Researcher: The target is an RNA polymerase sigma-70 region 4 domain-containing protein from Solibaculum mannosilyticum: MTAKEYLSRYLVAKREIDILLDQRQQLWEMMTKVTPTLQADRVQGGKPGKTEEIRAMYSDLENEIFERYKKMADLMLEVKHAIYGVQNDAQRRVLEYRYINGMTFEKIAVKTDYSWRQVCRIHGKALQKIKMS

The starting nanobody is: QVQLQESGGGLVQAGGSLRLSCTASGRTFIINTMGWFRQAPGKEREFVATVGWRGSNIDYADSVKGRFTISRDNAKNTVYLQMNSLKPEDTAVYYCAADLDNSGGIVEYYIYWGQGTQVTVSS

This is the structural model for those sequences.
């Protein structure tokens, strides 16, 4: 595992949760827009109805999202710990903006008043200082 | 968490064609952009082509425009690079890369990388 891959684990966890939250919203809209009158009363042959399936999917998704938030919180602390071990202030700041705050290199350049090339150079040097454990 | 595997490299005469493939495995649902970068001996890794999740947001390096075509098959988690009218200057190790966002040709954003496949274009 490269240092970049190691530090990206928090951003990856956030992306996973964003995807799941979008799916949850879609299921919620399906659950709230279905007319309940005939569908809810029609469980025949032991099979759940379509509305019951959607509710079950929503519940399963909520449990998964909860577990992902717990993992994300742990990853944030691990990634922050690794970044805070970097002694150079500019290197540490660039890593934190990139891997904790999720900023693009263009935003980091504006935020720090470095050129884009300087940000990329600092980032490359900073990755060399990361100790993974 | 995401693994990339390139294939299709080899030796070809100038003016010839090759098609590279890159297949993603693992937690591929988080990937937005995939693409190709290349590195010649003694040079830095440079952008070749990228494509977004839906097969849109395609970008090419100026040096390959009109000769190379990138495409993506999400059902197979595979990206392709069709390389036509190859030149000796195209000789390099070609790397597949993937990222979470719409990262374009900026190599520093790409999180996941393949091992590379050698392309050699003889004169």
């Amino acid at each position: 595992m490269t240092a970049k891959e190691y530090l990206s684990r928090y951003l990856v966890a956030k992306r996973e949760i964003d995807i799941l939250l979008d799916q949850r919203q879609q299921l919620w809209e399906m659950m709230t827009k279905v007319t309940p009158t005939l569908q809810a009363d029609r469980v025949q042959g032991g099979k759940p109805g379509k509305t019951e399936e959607i509710r079950a999917m929503y519940s399963d998704l909520e449990n998964e999202i909860f577990e992902r938030y717990k993992k994300m919180a742990d990853l944030m602390l691990e990634v922050k710990h690794a970044i805070y071990g970097v002694q150079n202030d500019a290197q540490r700041r660039v890593l934190e903006y990139r891997y904790i705050n999720g900023m693009t290199f263009e935003k980091i350049a504006v935020k720090t008043d470095y050129s884009w090339r300087q940000v990329c150079r600092i980032h490359g040097k900073a990755l060399q200082k990361i100790k993974m454990s | 968490q995401v693994q990339l595997q390139e294939s299709g490299g080899g030796l070809v005469q100038a003016g010839g064609s090759l098609r590279l493939s890159c297949t993603a495995s693992g937690r591929t649902f988080i990937i937005n952009t995939m693409g190709w970068f290349r590195q010649a001996p003694g040079k830095e890794r440079e952008f070749v082509a990228t494509v977004g999740w839906r097969g849109s947001n395609i970008d090419y390096a100026d040096s390959v425009k009109g000769r190379f075509t990138i495409s993506r098959d999400n059902a197979k988690n595979t990206v392709y690079l069709q390389m036509n009218s190859l030149k000796p200057e195209d000789t390099a190790v070609y790397y597949c890369a993937a990222d979470l966002d719409n990262s374009g040709g900026i190599v520093e954003y790409y999180i996941y990388w393949g091992q590379g496949t050698q392309v050699t274009v003889s004169s």

Where do they meet?

Modeller: On a mostly helical surface. The nanobody's CDR1 lies by target Val12, Glu16 and Ile19, while CDR3 runs from target Lys4 and Arg15 to Arg98, Phe105 and Trp116. Numbering is sequential along each chain. All structures and binding outcomes here are computed, not measured.

Researcher: What does R27K/I30L do in CDR1?

Modeller: Predicted binding is essentially unchanged, so the start remains the reference, our best design so far. Lys27 preserves arginine's salt bridge to target Glu16 and its like-charge proximity to Arg68. Leu30 trades target Val12 for Arg15.

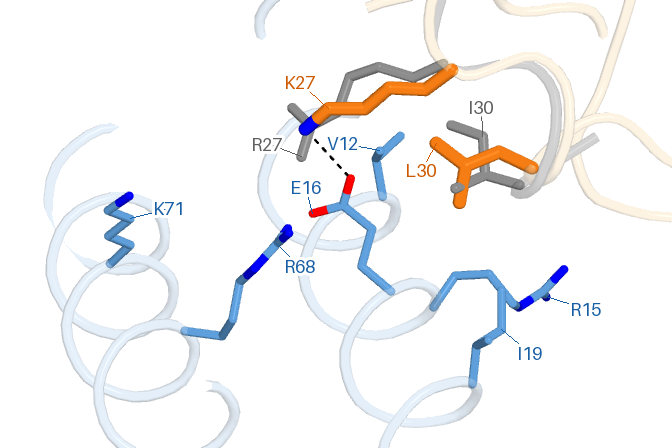
R27K/I30L near target Val12, Arg15, Glu16 and Arg68, with old side chains gray, new ones orange and target residues blue. Only one of the repeated predictions is pictured each time, with dashes for its possible hydrogen bonds; the text follows the consensus of the predictions, so the two can differ.

Researcher: And L100Y/E108V in CDR3?

Modeller: A large predicted loss, with no reliable pose. In the reference, Leu100 nestles against target Leu11, Val12 and Arg15, and Glu108 against Phe105 and Cys120. Tyrosine may be too bulky, but either mutation could be responsible.

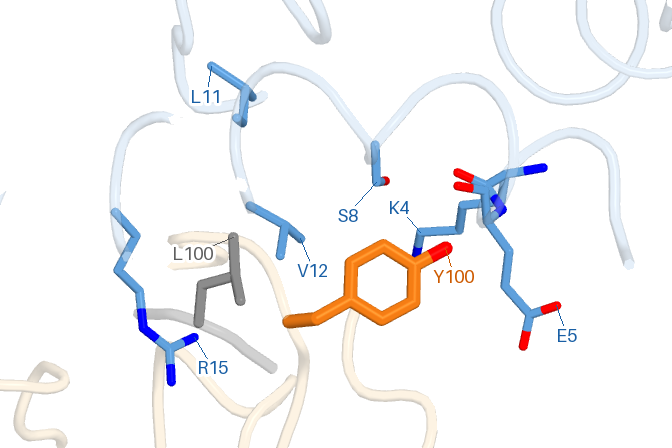
L100Y with target Leu11, Val12 and Arg15.

Researcher: What about D101Y/I106N/E108L?

Modeller: The prediction holds level, and the reference stays. Tyr101 replaces a salt bridge to target Arg15 with packing. Asn106 still meets target Trp116, and Leu108 keeps glutamate's packing and backbone hydrogen bond to target Lys4. Neither acid appears essential.

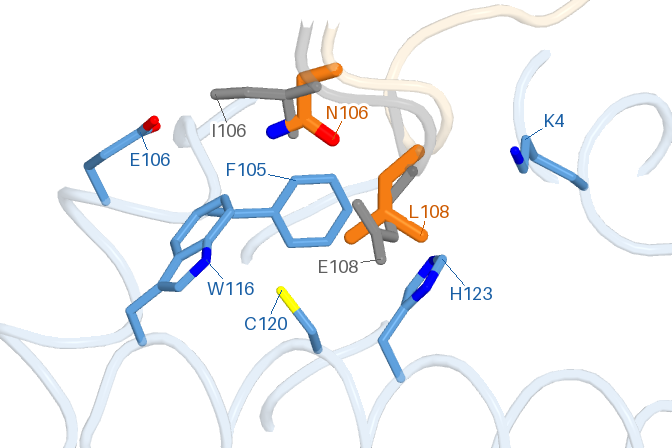
E108L and I106N with target Lys4, Phe105, Trp116 and Cys120.

Researcher: Suppose E108L comes with Y109R, as E108L/Y109R.

Modeller: That brings a large predicted loss and an uncertain pose. The reference's Tyr109 lies against target Arg98, Thr104 and Phe105, hydrogen-bonding to Glu106 and the Phe105 backbone. Since Leu108 is tolerated in the previous step, I suspect Arg109, which removes the ring and puts positive charge near target Arg98.

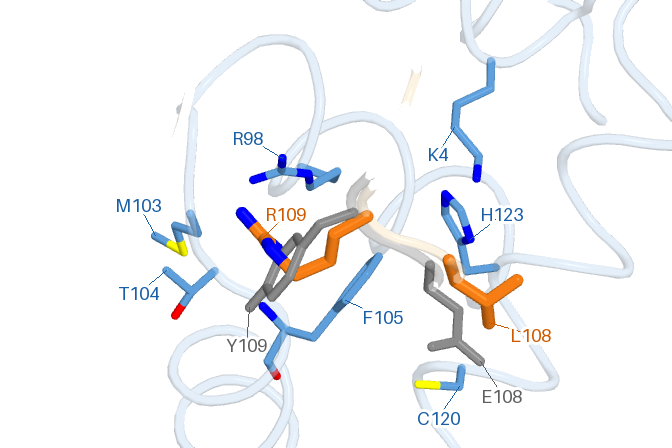
E108L/Y109R overlaid on the reference pose, with target Lys4, Arg98 and Phe105.

Researcher: And R27L/Y109R?

Modeller: A predicted loss, again without a dependable pose. Leu27 cannot form the salt bridge to target Glu16, though the shared mutation reinforces my suspicion of Arg109.

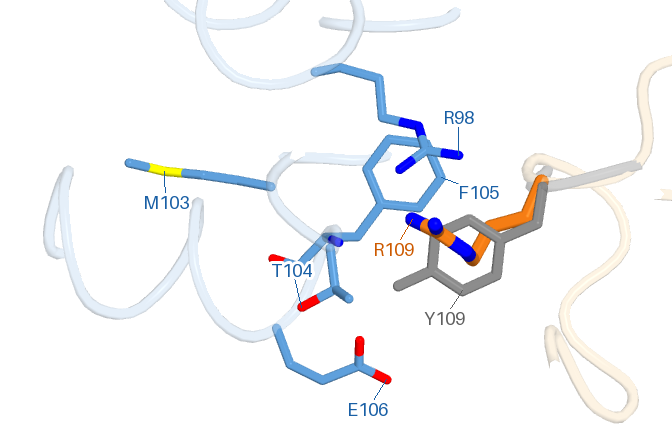
Y109R overlaid on the reference pose, with target Arg98, Thr104, Phe105 and Glu106.

Researcher: How does R27Q/E108Y/Y110Q fare?

Modeller: The predicted loss is large, and no clear pose emerges. Gln27 gives up the charge that pairs with target Glu16. Binder residues 108 and 110 normally hold target Lys4 through their backbones, which new side chains might displace.

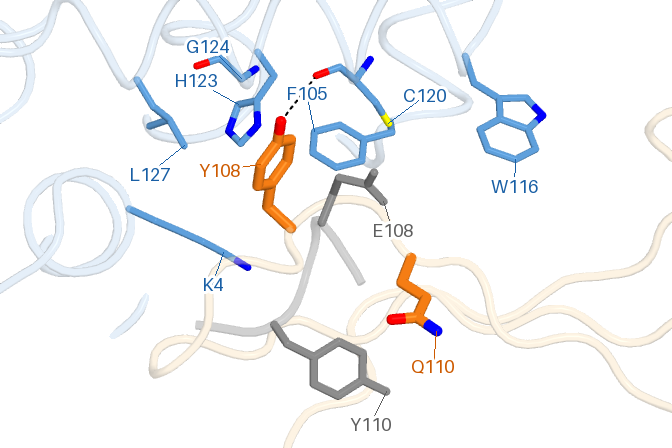
E108Y and Y110Q with target Lys4, Phe105, Trp116 and Cys120.

Researcher: What happens with I30V/L100R?

Modeller: It takes a large predicted loss and cannot be placed reliably. Val30 shortens a side chain that touches target Val12 and Glu16. Arg100 brings charge to a greasy patch beside target Arg15, plausibly the greater problem.

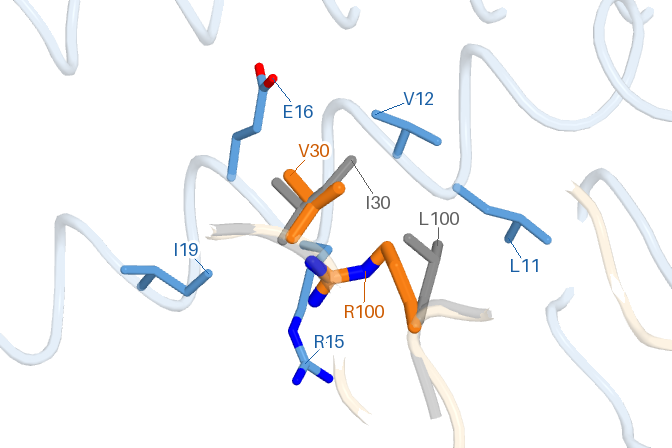
I30V/L100R overlaid on the reference pose, with target Leu11, Val12, Arg15 and Glu16.

Researcher: And N32Y/Y109W, in CDR1 and CDR3?

Modeller: A predicted gain, making this the reference. Trp109 loses tyrosine's hydrogen bonds but keeps target Arg98 and Phe105 and reaches Val119, Cys120 and His123. The pose shifts: binder Ile31 engages target Arg15 and Glu16, while Phe29 and Ile30 lose contacts. Tyr32 only grazes the target, so the broader ring at 109 is the likelier, though unproven, cause.

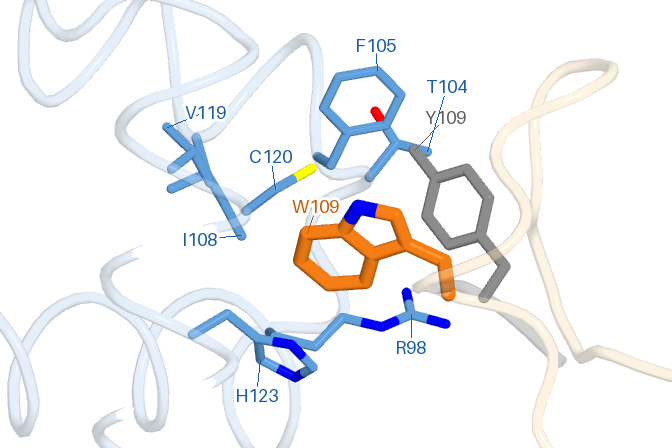
Y109W with target Arg98, Phe105, Val119, Cys120 and His123.

Researcher: From there, D99R/I106L/Y110I?

Modeller: A large predicted loss, leaving the pose unresolved. Binder Asp99 now forms a salt bridge with target Arg98, and reversing its charge could cause repulsion. Ile106's packing on target Phe105 and Trp116, or Tyr110's backbone bond to Lys4, may also suffer.

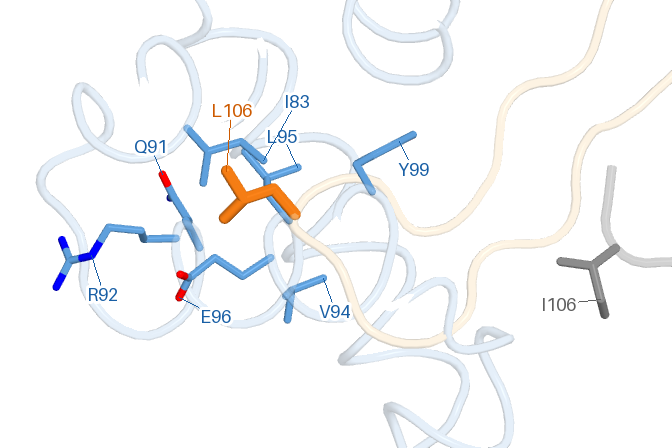
I106L overlaid on the reference pose, with target Gln91, Arg92, Leu95 and Tyr99.

Researcher: What of T28N/D99L/Y110E?

Modeller: Here too the predicted loss is large and the pose uncertain. Binder Thr28 only brushes target Glu16, so I look to Leu99, which cannot pair with target Arg98, or to the change at 110.

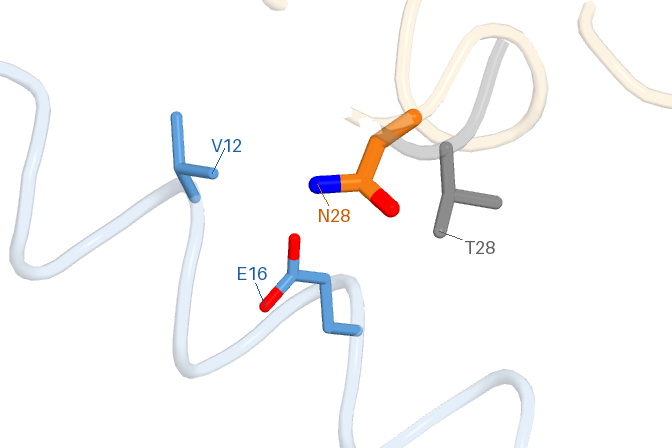
T28N overlaid on the reference pose, with target Val12 and Glu16.

Researcher: And R27K/W53Q/D101E, across all three loops?

Modeller: This gives a predicted gain and becomes the reference. Glu101 keeps aspartate's salt bridges to target Arg15 and Arg98. Lys27 loses the bridge to target Glu16, and Gln53 gives up tryptophan's packing on Arg15 and Ile19. Binder Thr28 and Leu100 pick up packing, but the contacts don't readily explain the gain.

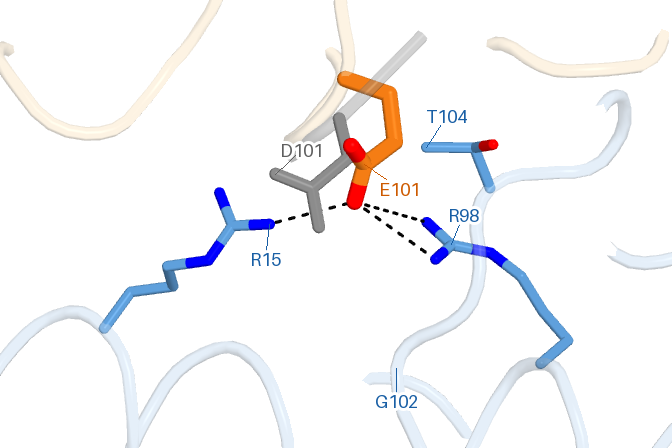
D101E with target Arg15, Arg98 and Thr104.

Researcher: How about L100W/E101S/W109I?

Modeller: A large predicted loss, even though Trp100 keeps leucine's contacts and adds target Ser8, Arg98 and Gly102. Ser101 swaps its salt bridges for a hydrogen bond to target Arg98. Ile109 retains only target Phe105, losing Trp116, Val119, Cys120 and His123. Extra contact at 100 apparently cannot compensate.

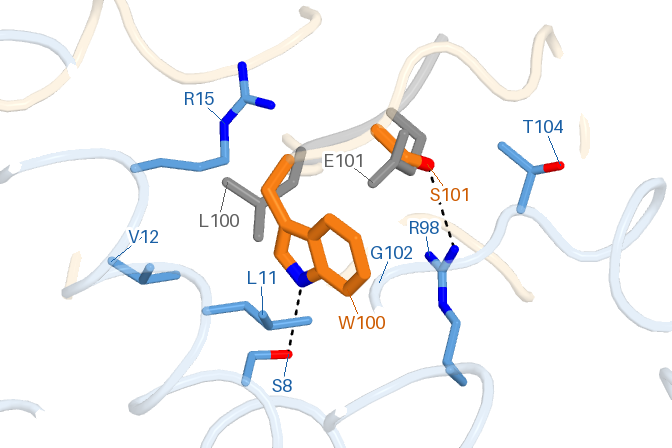
L100W and E101S with target Ser8, Leu11, Val12, Arg15 and Arg98.

Researcher: What does K27N/Y112F do?

Modeller: It earns a predicted gain and takes over as the reference. Asn27 makes no lasting contact but removes a positive charge near target Arg68. Phe112, lacking tyrosine's hydroxyl, stays against target Glu5 and adds hydrophobic Val12. Either could help.

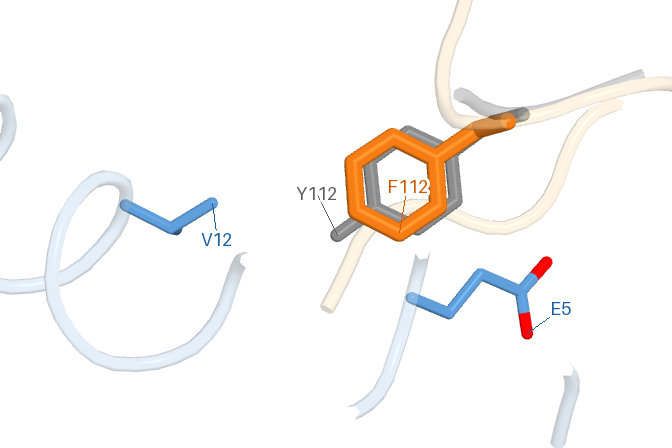
Y112F with target Glu5 and Val12.

Researcher: And E101G/G105P/I111T?

Modeller: A predicted gain, so these mutations carry forward. Gly101 surrenders the salt bridge to target Arg98, which now bonds to binder Leu100's backbone. Thr111 keeps target Lys4 and Glu5 but leaves Ser8. Binder Pro105, like the glycine it replaces, has no stable contact. A reshaped CDR3 might explain the result.

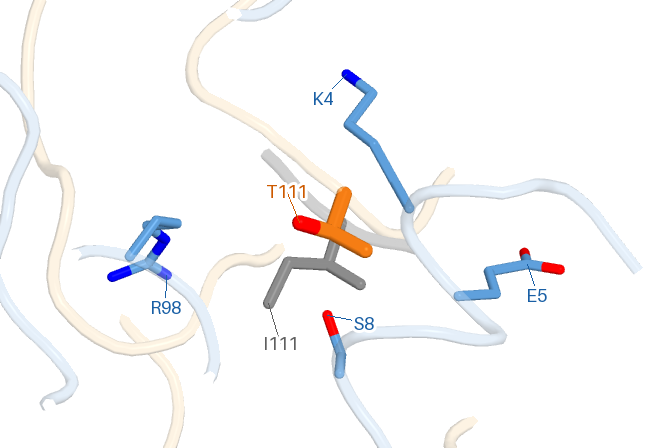
I111T with target Lys4, Glu5, Ser8 and Arg98.

Researcher: What about D99S/T111E?

Modeller: The outcome is a large predicted loss, with no trustworthy pose. Ser99 cannot maintain the salt bridge to target Arg98, and Glu111 puts an acid where threonine touches target Glu5. Both could hurt.

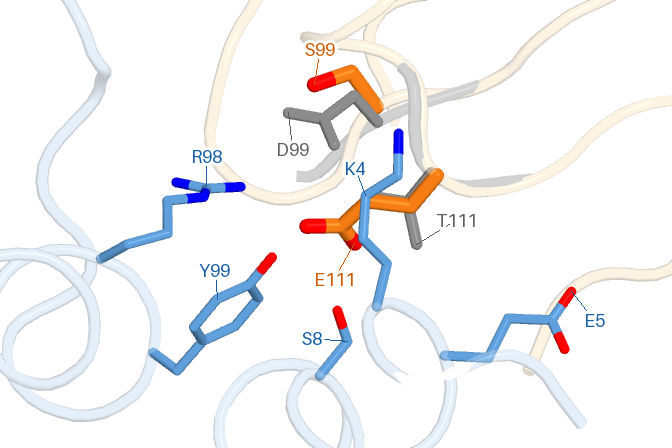
D99S/T111E overlaid on the reference pose, with target Lys4, Glu5 and Arg98.

Researcher: Which design comes out best overall?

Modeller: The one carrying R27N/N32Y/W53Q/D101G/G105P/Y109W/I111T/Y112F, a large predicted gain over the start, with a confidently modelled interface: QVQLQESGGGLVQAGGSLRLSCTASGNTFIIYTMGWFRQAPGKEREFVATVGQRGSNIDYADSVKGRFTISRDNAKNTVYLQMNSLKPEDTAVYYCAADLGNSGPIVEWYTFWGQGTQVTVSS

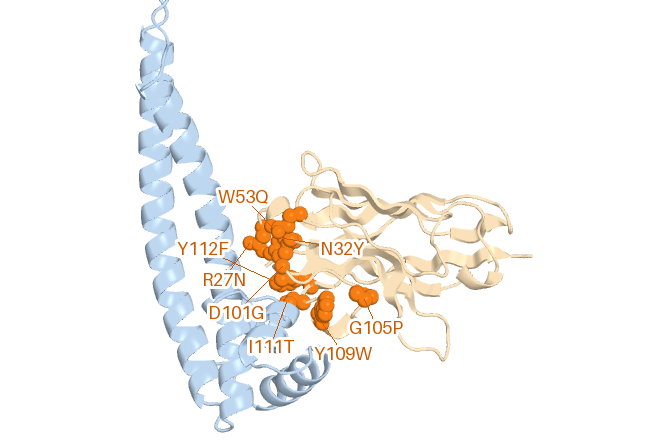
The final complex, with the target pale blue, the nanobody pale orange and side chains differing from the start as orange spheres.

Researcher: So what does this target want?

Modeller: The predictions favor a CDR3 with aspartate at 99 pairing with target Arg98, leucine at 100 against Leu11 and Val12, and a broad aromatic at 109, where tryptophan finally rests on Phe105, Glu106 and Trp116. The backbones of binder 108 and 110 hold target Lys4, while Asn102 meets target Thr104 and Phe105, and Ile106 meets Trp116.

At the edges, they favor uncharged residues: binder Asn27 and Thr28 hydrogen-bonding to target Glu16, Ile30 and Ile31 covering Ile19, Val12 and Arg15, and Thr111 and Phe112 beside Glu5. Binder 101 needs no acid.

They argue against replacing binder Asp99, Leu100 or Tyr110, removing the ring at 109, or placing an acid at 111. Every step combines mutations, so each preference remains an inference.